User: The target is Intraflagellar transport 20, from Bilateria.

Target sequence: MSDDTLASAGLYTDELNKIRVLEPTAAQQTTELKEECKEFMDNIVEFRTIADKLISTVDGLQAQVEQQKMKAIGARNLLQSVTKQREAQQQQLQALITEKKLELERLRLQYDSLLQTEAEQNEFIEQLLMQK

Starting minibinder sequence: SRRAGRRLKRAFKRAARELNRALDGLGELFEIVKRGIRRMLAALDDDDGDLIRSLEAKLADVEADEAEFEEYREKDGRTQARILAILNQMIANA

A model of the two together, with the target as the first chain:
């Protein structure tokens, strides 16, 4: 069978010998969008994992500052000054971490709303596909 | 409709912009933490050898996590671009 016969009917064969429509359908575009949105969501989970690792590192640094503070009874002025500087930086880091956690939760809610809008668009696209 | 497709695109771009702000913030946090560790190391002398080694290990861990973060940023950028391409195609077809 020639490719011209398939092309005249708006079809083609892919590398798996499946007959395909030359123009992707709205259903195919919707499926691709859902898959990419899922990957986007999975990427946000990975972002949270990376952020949690750094937060754990910050917690470990805070514990070391507390331990150094305990050792600094009788310690040099320099070590005490460094500990106070570390405590100030730690408070700034904690505030930033809290802010970023709130931003992540807001993004999660926005992503859920986007998925809901996608469902509404899927229904609209299905109505278009069913029109005479 | 084309109008509904444009709404979806704007909503995604808003979410992506917020994520990109969070990505920038996490990048800044990596720099702040590395700088803090380096300041602590600079303030210690040879009598604090165990603490120096512990902080050096944490700095290496942070640098490794930062490399993982940069790989994530590249992957996320590609995913965002693919989503926008699909949305643009759907708007053009509407």
């Amino acid at each position: 069978m020639s490719d011209d016969t398939l092309a005249s009917a708006g079809l083609y064969t892919d590398e798996l010998n499946k007959i395909r429509v030359l123009e992707p359908t709205a259903a195919q575009q919707t499926t691709e969008l859902k898959e990419e949105c899922k990957e986007f969501m999975d990427n946000i989970v990975e972002f949270r994992t990376i952020a949690d690792k750094l937060i754990s590192t910050v917690d470990g640094l805070q514990a070391q500052v507390e331990q150094q503070k305990m050792k600094a009874i009788g310690a040099r002025n320099l070590l005490q000054s460094v500990t106070k500087q570390r405590e100030a930086q730690q408070q700034q880091l904690q505030a930033l971490i809290t802010e970023k956690k709130l931003e992540l939760e807001r993004l999660r809610l926005q992503y859920d709303s986007l998925l809901q809008t996608e469902a509404e668009q899927n229904e609209f696209i299905e109505q278009l596909l069913m029109q005479k | 409709s084309r109008r509904a497709g444009r709404r979806l695109k704007r909503a995604f771009k808003r979410a992506a912009r917020e994520l990109n702000r969070a990505l920038d913030g996490l990048g800044e946090l990596f720099e702040i933490v590395k700088r803090g560790i380096r300041r602590m190391l600079a303030a210690l002398d040879d009598d604090d050898g165990d603490l120096i080694r512990s902080l050096e290990a944490k700095l290496a861990d942070v640098e490794a996590d930062e490399a993982e973060f940069e790989e994530y940023r590249e992957k996320d950028g590609r995913t965002q671009a693919r989503i926008l391409a699909i949305l643009n195609q759907m708007i053009a077809n509407a």

Model: The structures and binding effects that follow are computed estimates, untested by experiment.

User: Does the binder edit I37->V help or hurt?

Model: Neither, by prediction. In the binder's first helix, V37 reaches target L61 just as I37 does, so the smaller hydrophobic side chain seems sufficient, although binder K58 loses touch with target Q64. The starting design remains the parent.

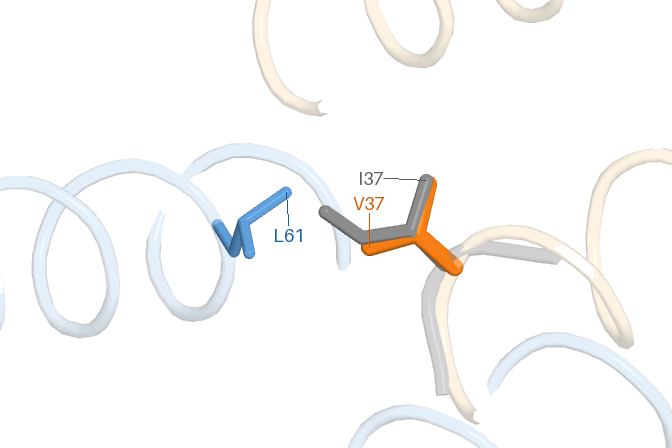
I37->V beside target L61, with the old binder overlaid on the new pose, the old side chain gray, the new one orange and target residues blue. The close-ups each come from a single predicted structure, whose polar contacts are dashed; the text goes by what most predictions agree on, which may be fewer bonds.

User: Does I83->W improve complementarity with the target?

Model: No, predicted binding worsens. I83, in the binder's second helix, nestles against target E36, C37 and F40. With tryptophan there, the complex cannot be placed reliably, perhaps because the large ring does not fit. The parent keeps I83.

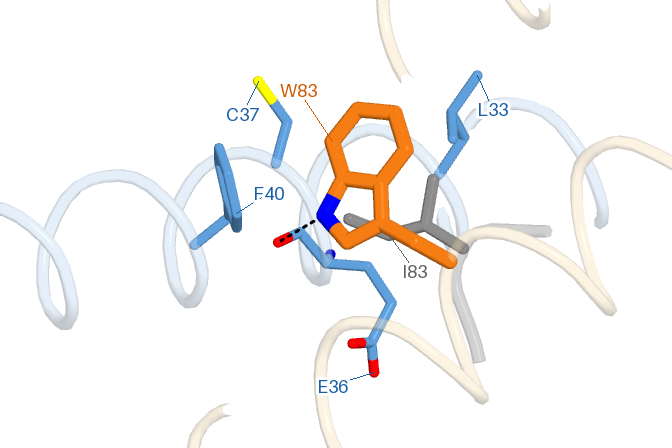
I83->W with target L33, E36, C37 and F40.

User: Is S54->A likely to hurt the interaction?

Model: No, it is expected to stay about the same. Binder S54, in the second helix, hydrogen bonds to target Q64, which alanine only grazes. The pose shifts and binder K58 also leaves Q64, so these contacts look dispensable. The parent is unchanged.

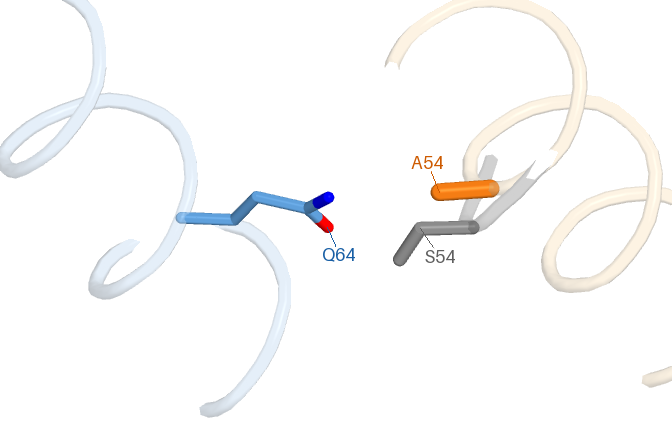
S54->A beside target Q64.

User: What happens to binding in the A11->G + F69->H variant?

Model: It is predicted to stay put. Binder position 11 has no lasting target contact with either residue. In the second helix, H69 rests against target I50 as F69 does, suggesting that a more polar ring can serve. Binder T79 loses its hydrogen bond to target N43. Neither edit is kept.

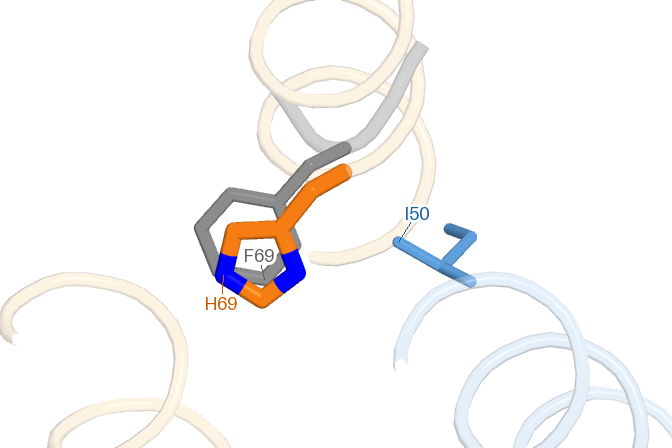
F69->H beside target I50.

User: How would L51->I change the binder's engagement with the target?

Model: It leaves modeled engagement unchanged. Either side chain at this second-helix position merely brushes target Q64 and Q68, so rearranging its branch probably has little to affect. L51 stays.

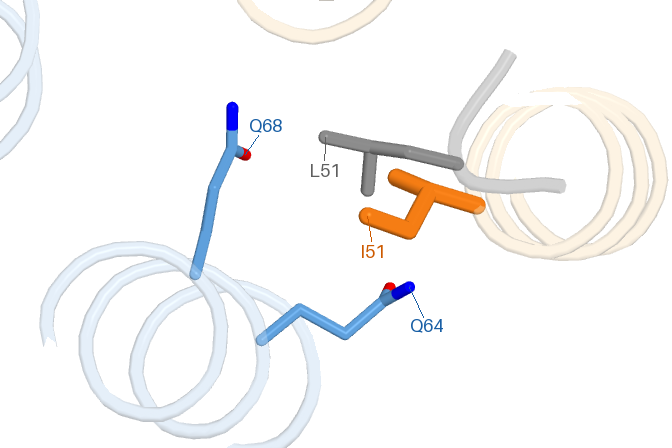
L51->I with target Q64 and Q68.

User: I'm deciding whether to order the T79->D variant. Does it bind better or worse than the parent?

Model: Worse; predicted binding drops. Binder T79, in the second helix, lies against target E39 and F40 and hydrogen bonds to target N43. The aspartate variant has no dependable modeled placement. A negative charge may be unwelcome between an acidic side chain and an aromatic ring. T79 stays.

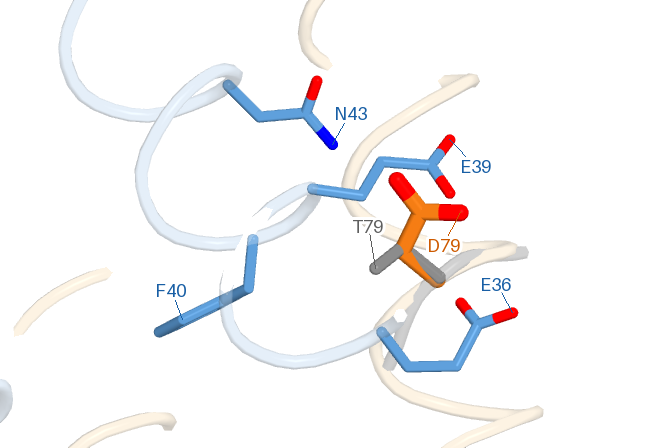
T79->D overlaid on the earlier design's pose, with target E36, E39, F40 and N43.

User: Does E18->N help or hurt?

Model: Neither, in the prediction. Binder E18, in the first helix, only skims target Q110, and asparagine makes no consistent contact. There seems to be little to lose here, and the parent stands.

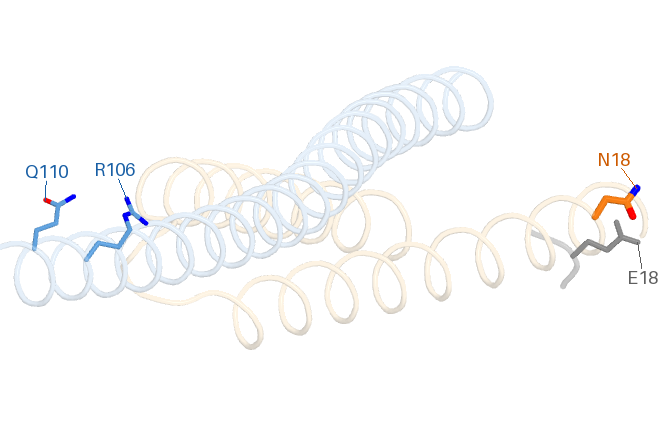
E18->N with target R106 and Q110.

User: Does E18->N + R82->L improve complementarity?

Model: No, computed binding is essentially unchanged. N18 again stays clear of the target. Binder R82, in the second helix, forms salt bridges with target E36 and E39, while leucine only leans on E36. The hydrogen bond from binder T79 to target N43 also goes. Since E18->N alone is neutral, the salt bridges appear expendable, perhaps because water competes for these charges. Neither edit is kept.

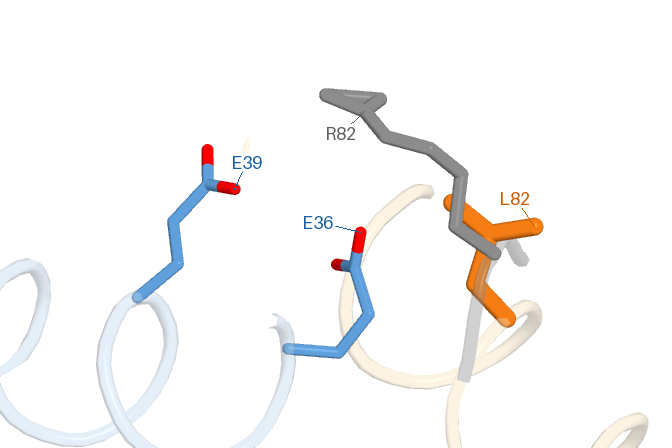
R82->L with target E36 and E39.

User: Is L8->F likely to hurt the interaction?

Model: No, it is predicted to help. Near the start of the binder's first helix, L8 touches target Q121, whereas F8 meets target L33 and C37 in a shifted pose. Those nonpolar partners plausibly suit the ring, even though binder E68 leaves target I50 and binder T79 loses its hydrogen bond to target N43. This variant becomes the parent.

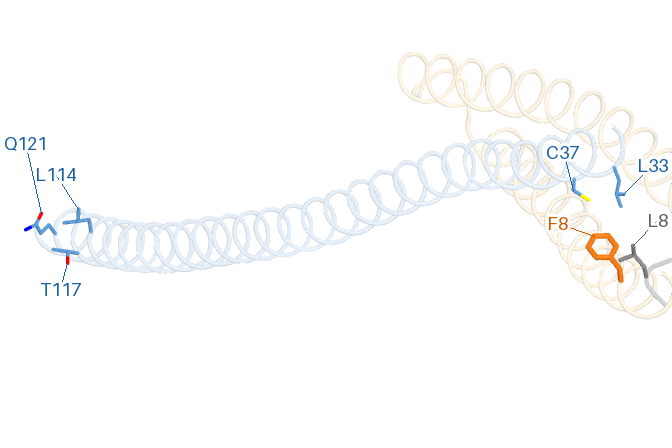
L8->F with target L33, C37, L114, T117 and Q121.

User: What happens to binding in the L19->F variant?

Model: The prediction is that it goes up. Binder L19, in the first helix, contacts target F40 and I44. Phenylalanine keeps both and reaches target F47, probably filling this aromatic, hydrophobic patch more fully. As the pose shifts, binder D65 gains a salt bridge with target K53 and binder D76 a hydrogen bond with target N43, while binder F30 leaves target I50. The parent now carries F8 and F19.

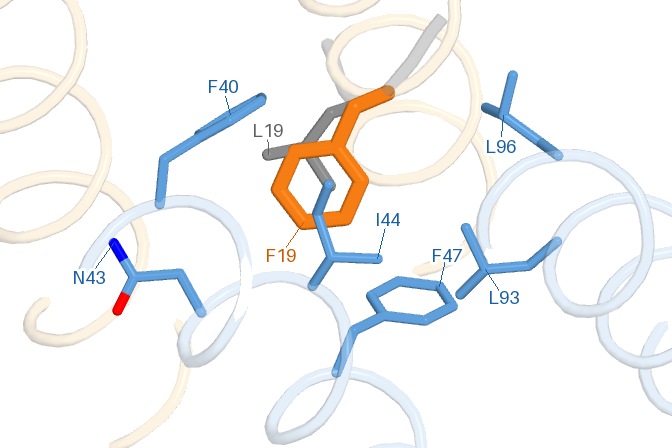
L19->F with target F40, N43, I44 and F47, the old binder overlaid on the new pose.

User: How would A4->V + F19->S change engagement?

Model: It greatly weakens predicted engagement. Binder position 4 makes no regular target contact before or after. S19 gives up target I44 and F47 and scarcely reaches F40. The pose moves, the new salt bridge and hydrogen bond from binder D65 and D76 disappear, and binder E68 approaches the like-charged target E46. A small polar residue leaving the hydrophobic patch unfilled is the likely cause, though the edits are not tested separately. Both are dropped.

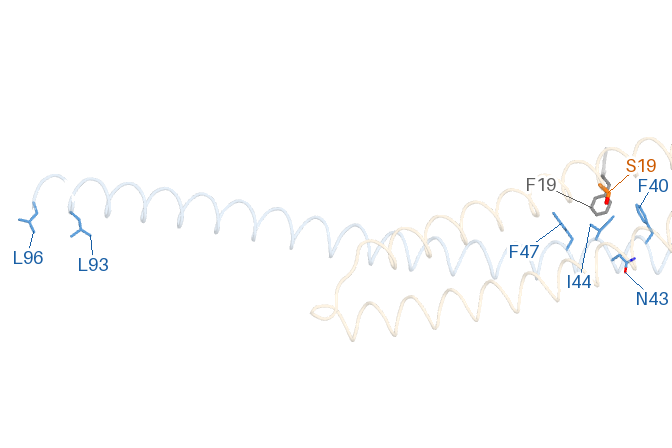
F19->S with target F40, N43, I44 and F47.

User: Would a D65->T variant bind better or worse than the parent?

Model: Neither, it is modeled as about the same. Threonine at this second-helix position still touches target K53 but cannot form aspartate's salt bridge. The pose shifts and binder E68 regains target I50. The charge pair seems optional, and D65 stays.

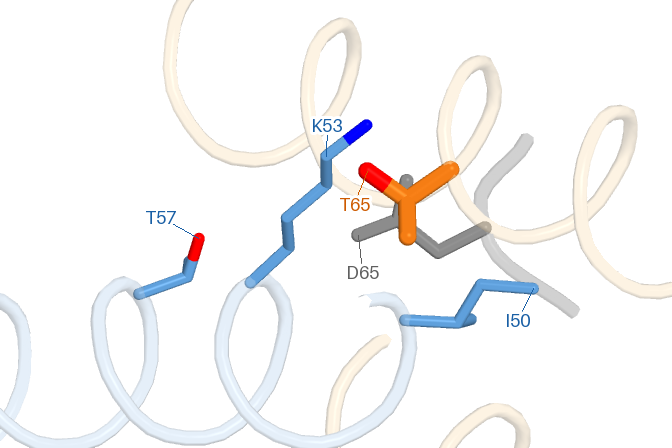
D65->T with target I50, K53 and T57.

User: Does the reversion F8->L help or hurt?

Model: Neither, according to the prediction. In this parent, binder F8 touches target C37, while leucine only grazes target L33 in a shifted pose. The contacts do not explain why the earlier gain is not undone, though the ring may matter less once F19 is present. F8 is retained.

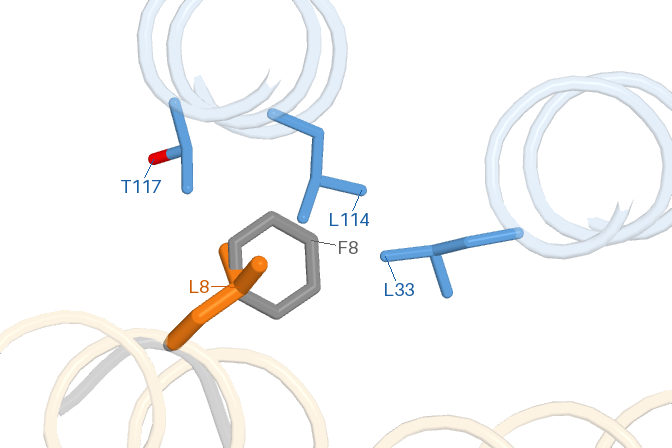
F8->L with target L33, L114 and T117, the old binder overlaid on the new pose.

User: Does A15->R + D48->Q improve complementarity?

Model: No, predicted binding holds level. In the binder's first helix, A15 has no persistent contact, whereas arginine hydrogen bonds to target S113 and T117 and lies along L114. In the binder's loop, D48 has a salt bridge with target K71, while glutamine just brushes target Q68. Gain and loss may cancel, or both may be minor. The parent is unchanged.

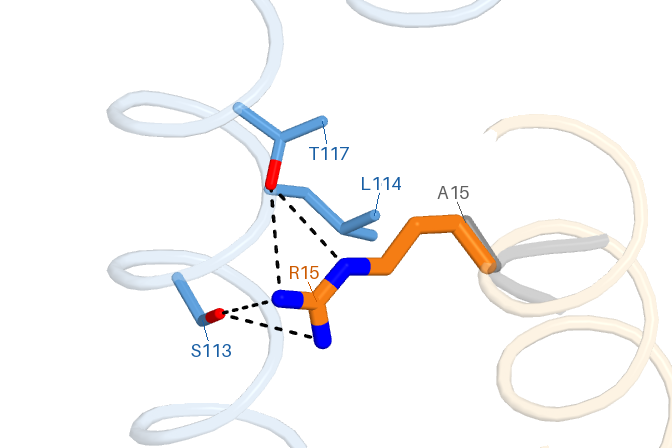
A15->R with target S113, L114 and T117, the old binder overlaid on the new pose.

User: Is A16->E likely to hurt the interaction?

Model: No, it is expected to stay much the same. Binder A16, in the first helix, is at the fringe of target F40. Glutamate has no stable contact in the shifted pose, so its charge presumably stays in solvent. A16 is kept.

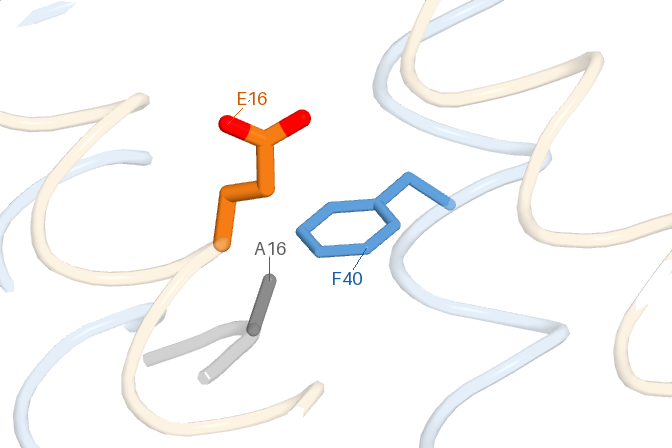
A16->E beside target F40.

User: What happens to binding in the G25->V + Y72->L variant?

Model: It is predicted to go up. In the binder's second helix, L72 keeps tyrosine's contacts with target N43, E46, F47 and I50 but loses its hydrogen bond to the N43 backbone. Binder F19 now reaches target N43, and binder F30 regains target I50. Binder position 25 has no sustained target contact either way. Leucine may let the helices settle closer, and replacing flexible glycine may steady the first helix, but neither edit can be credited alone. Both enter the parent.

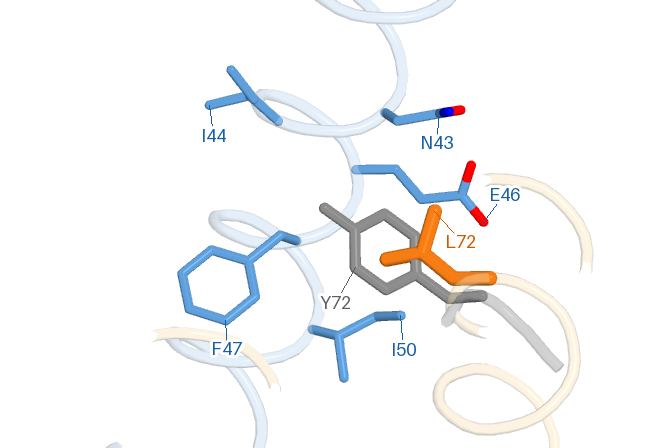
Y72->L with target N43, I44, E46, F47 and I50.

User: How would D76->L change engagement?

Model: It weakens modeled engagement. Binder D76, in the second helix, hydrogen bonds to target N43. Leucine touches N43 and target F40 but cannot make that bond. Binder F8, F19 and T79 also lose contact with target C37, N43 and E39, respectively. The N43 amide seems to prefer a polar partner here, or leucine may disturb the neighboring fit. D76 stays.

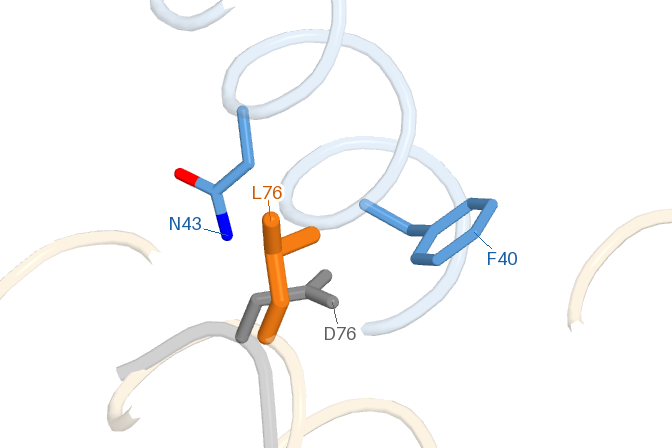
D76->L with target F40 and N43.

User: If I order L51->E + K75->F, would it bind better or worse than the parent?

Model: Neither, the prediction is about the same. In the binder's second helix, E51 replaces leucine's faint contacts with a salt bridge to target K71. F75 gives up lysine's salt bridge to target E46 and rests against target E39 and N43. The pose shifts, adding a backbone hydrogen bond between binder M40 and target Q68 and separating binder M90 from target L33. These exchanges may offset each other, and neither edit is kept.

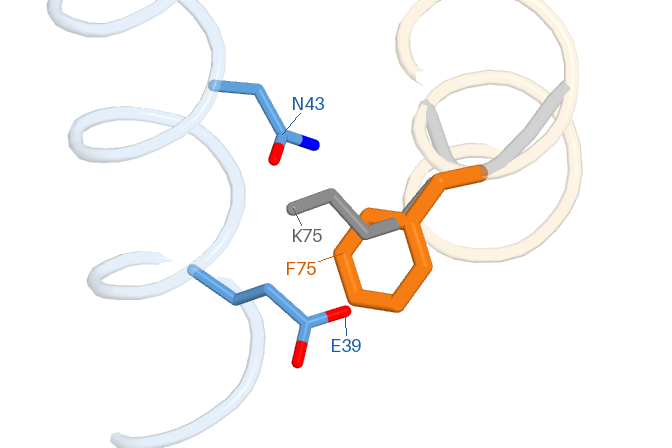
K75->F with target E39 and N43, the old binder overlaid on the new pose.

User: Does F12->V help or hurt?

Model: Neither, as computed. Binder F12, in the first helix, touches target F40, and valine falls short of it. Other binder residues, including F19 and I83, may cover F40 well enough. The parent keeps F12.

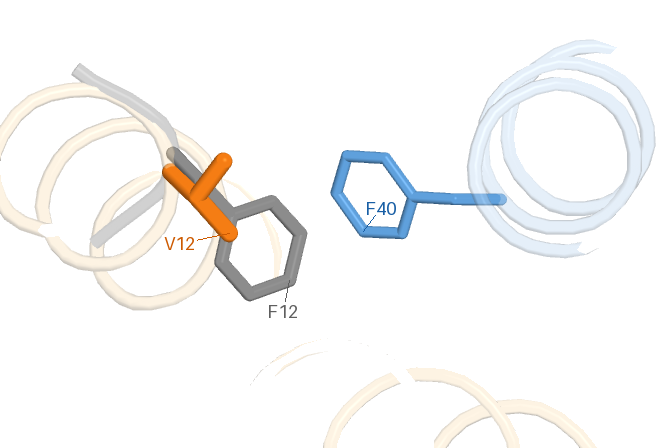
F12->V beside target F40.

User: Which design is best overall, and what does this target want from a binder?

Model: The best design carries L8->F + L19->F + G25->V + Y72->L. It is predicted to bind far better than the start, with a confidently modeled interface.

Final sequence: SRRAGRRFKRAFKRAAREFNRALDVLGELFEIVKRGIRRMLAALDDDDGDLIRSLEAKLADVEADEAEFEELREKDGRTQARILAILNQMIANA

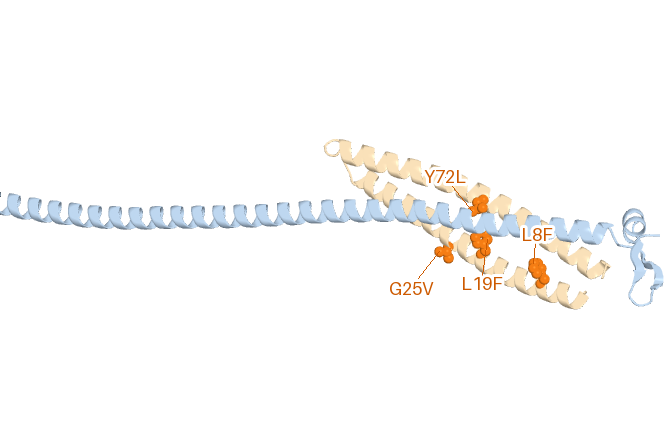
The whole final complex, with the target pale blue, the binder pale orange and side chains that differ from the start shown as orange spheres.

The predictions favor two binder helices covering the target's hydrophobic stripe from L33 to V65, especially around F40, I44, F47 and I50. Binder position 19 does best with phenylalanine among the residues tried. Binder L72 lies nearby, though its benefit is seen only together with V25. Binder L23, L26, L29, F30 and V33 extend the nonpolar cover over target F47 to L54, and F8 reaches target L33 and C37, with a benefit that seems to depend on the background.

In the second helix, the predictions favor a hydrogen-bonding residue at binder 76 facing target N43, uncharged threonine at 79, and a moderately sized hydrophobic residue such as isoleucine at 83. The salt bridges from binder D65 and R82 appear optional, and edits at fringe positions 16, 18 and 54 change little. The choices to avoid are tryptophan at 83, aspartate at 79, leucine at 76 and, probably, a small polar residue at 19.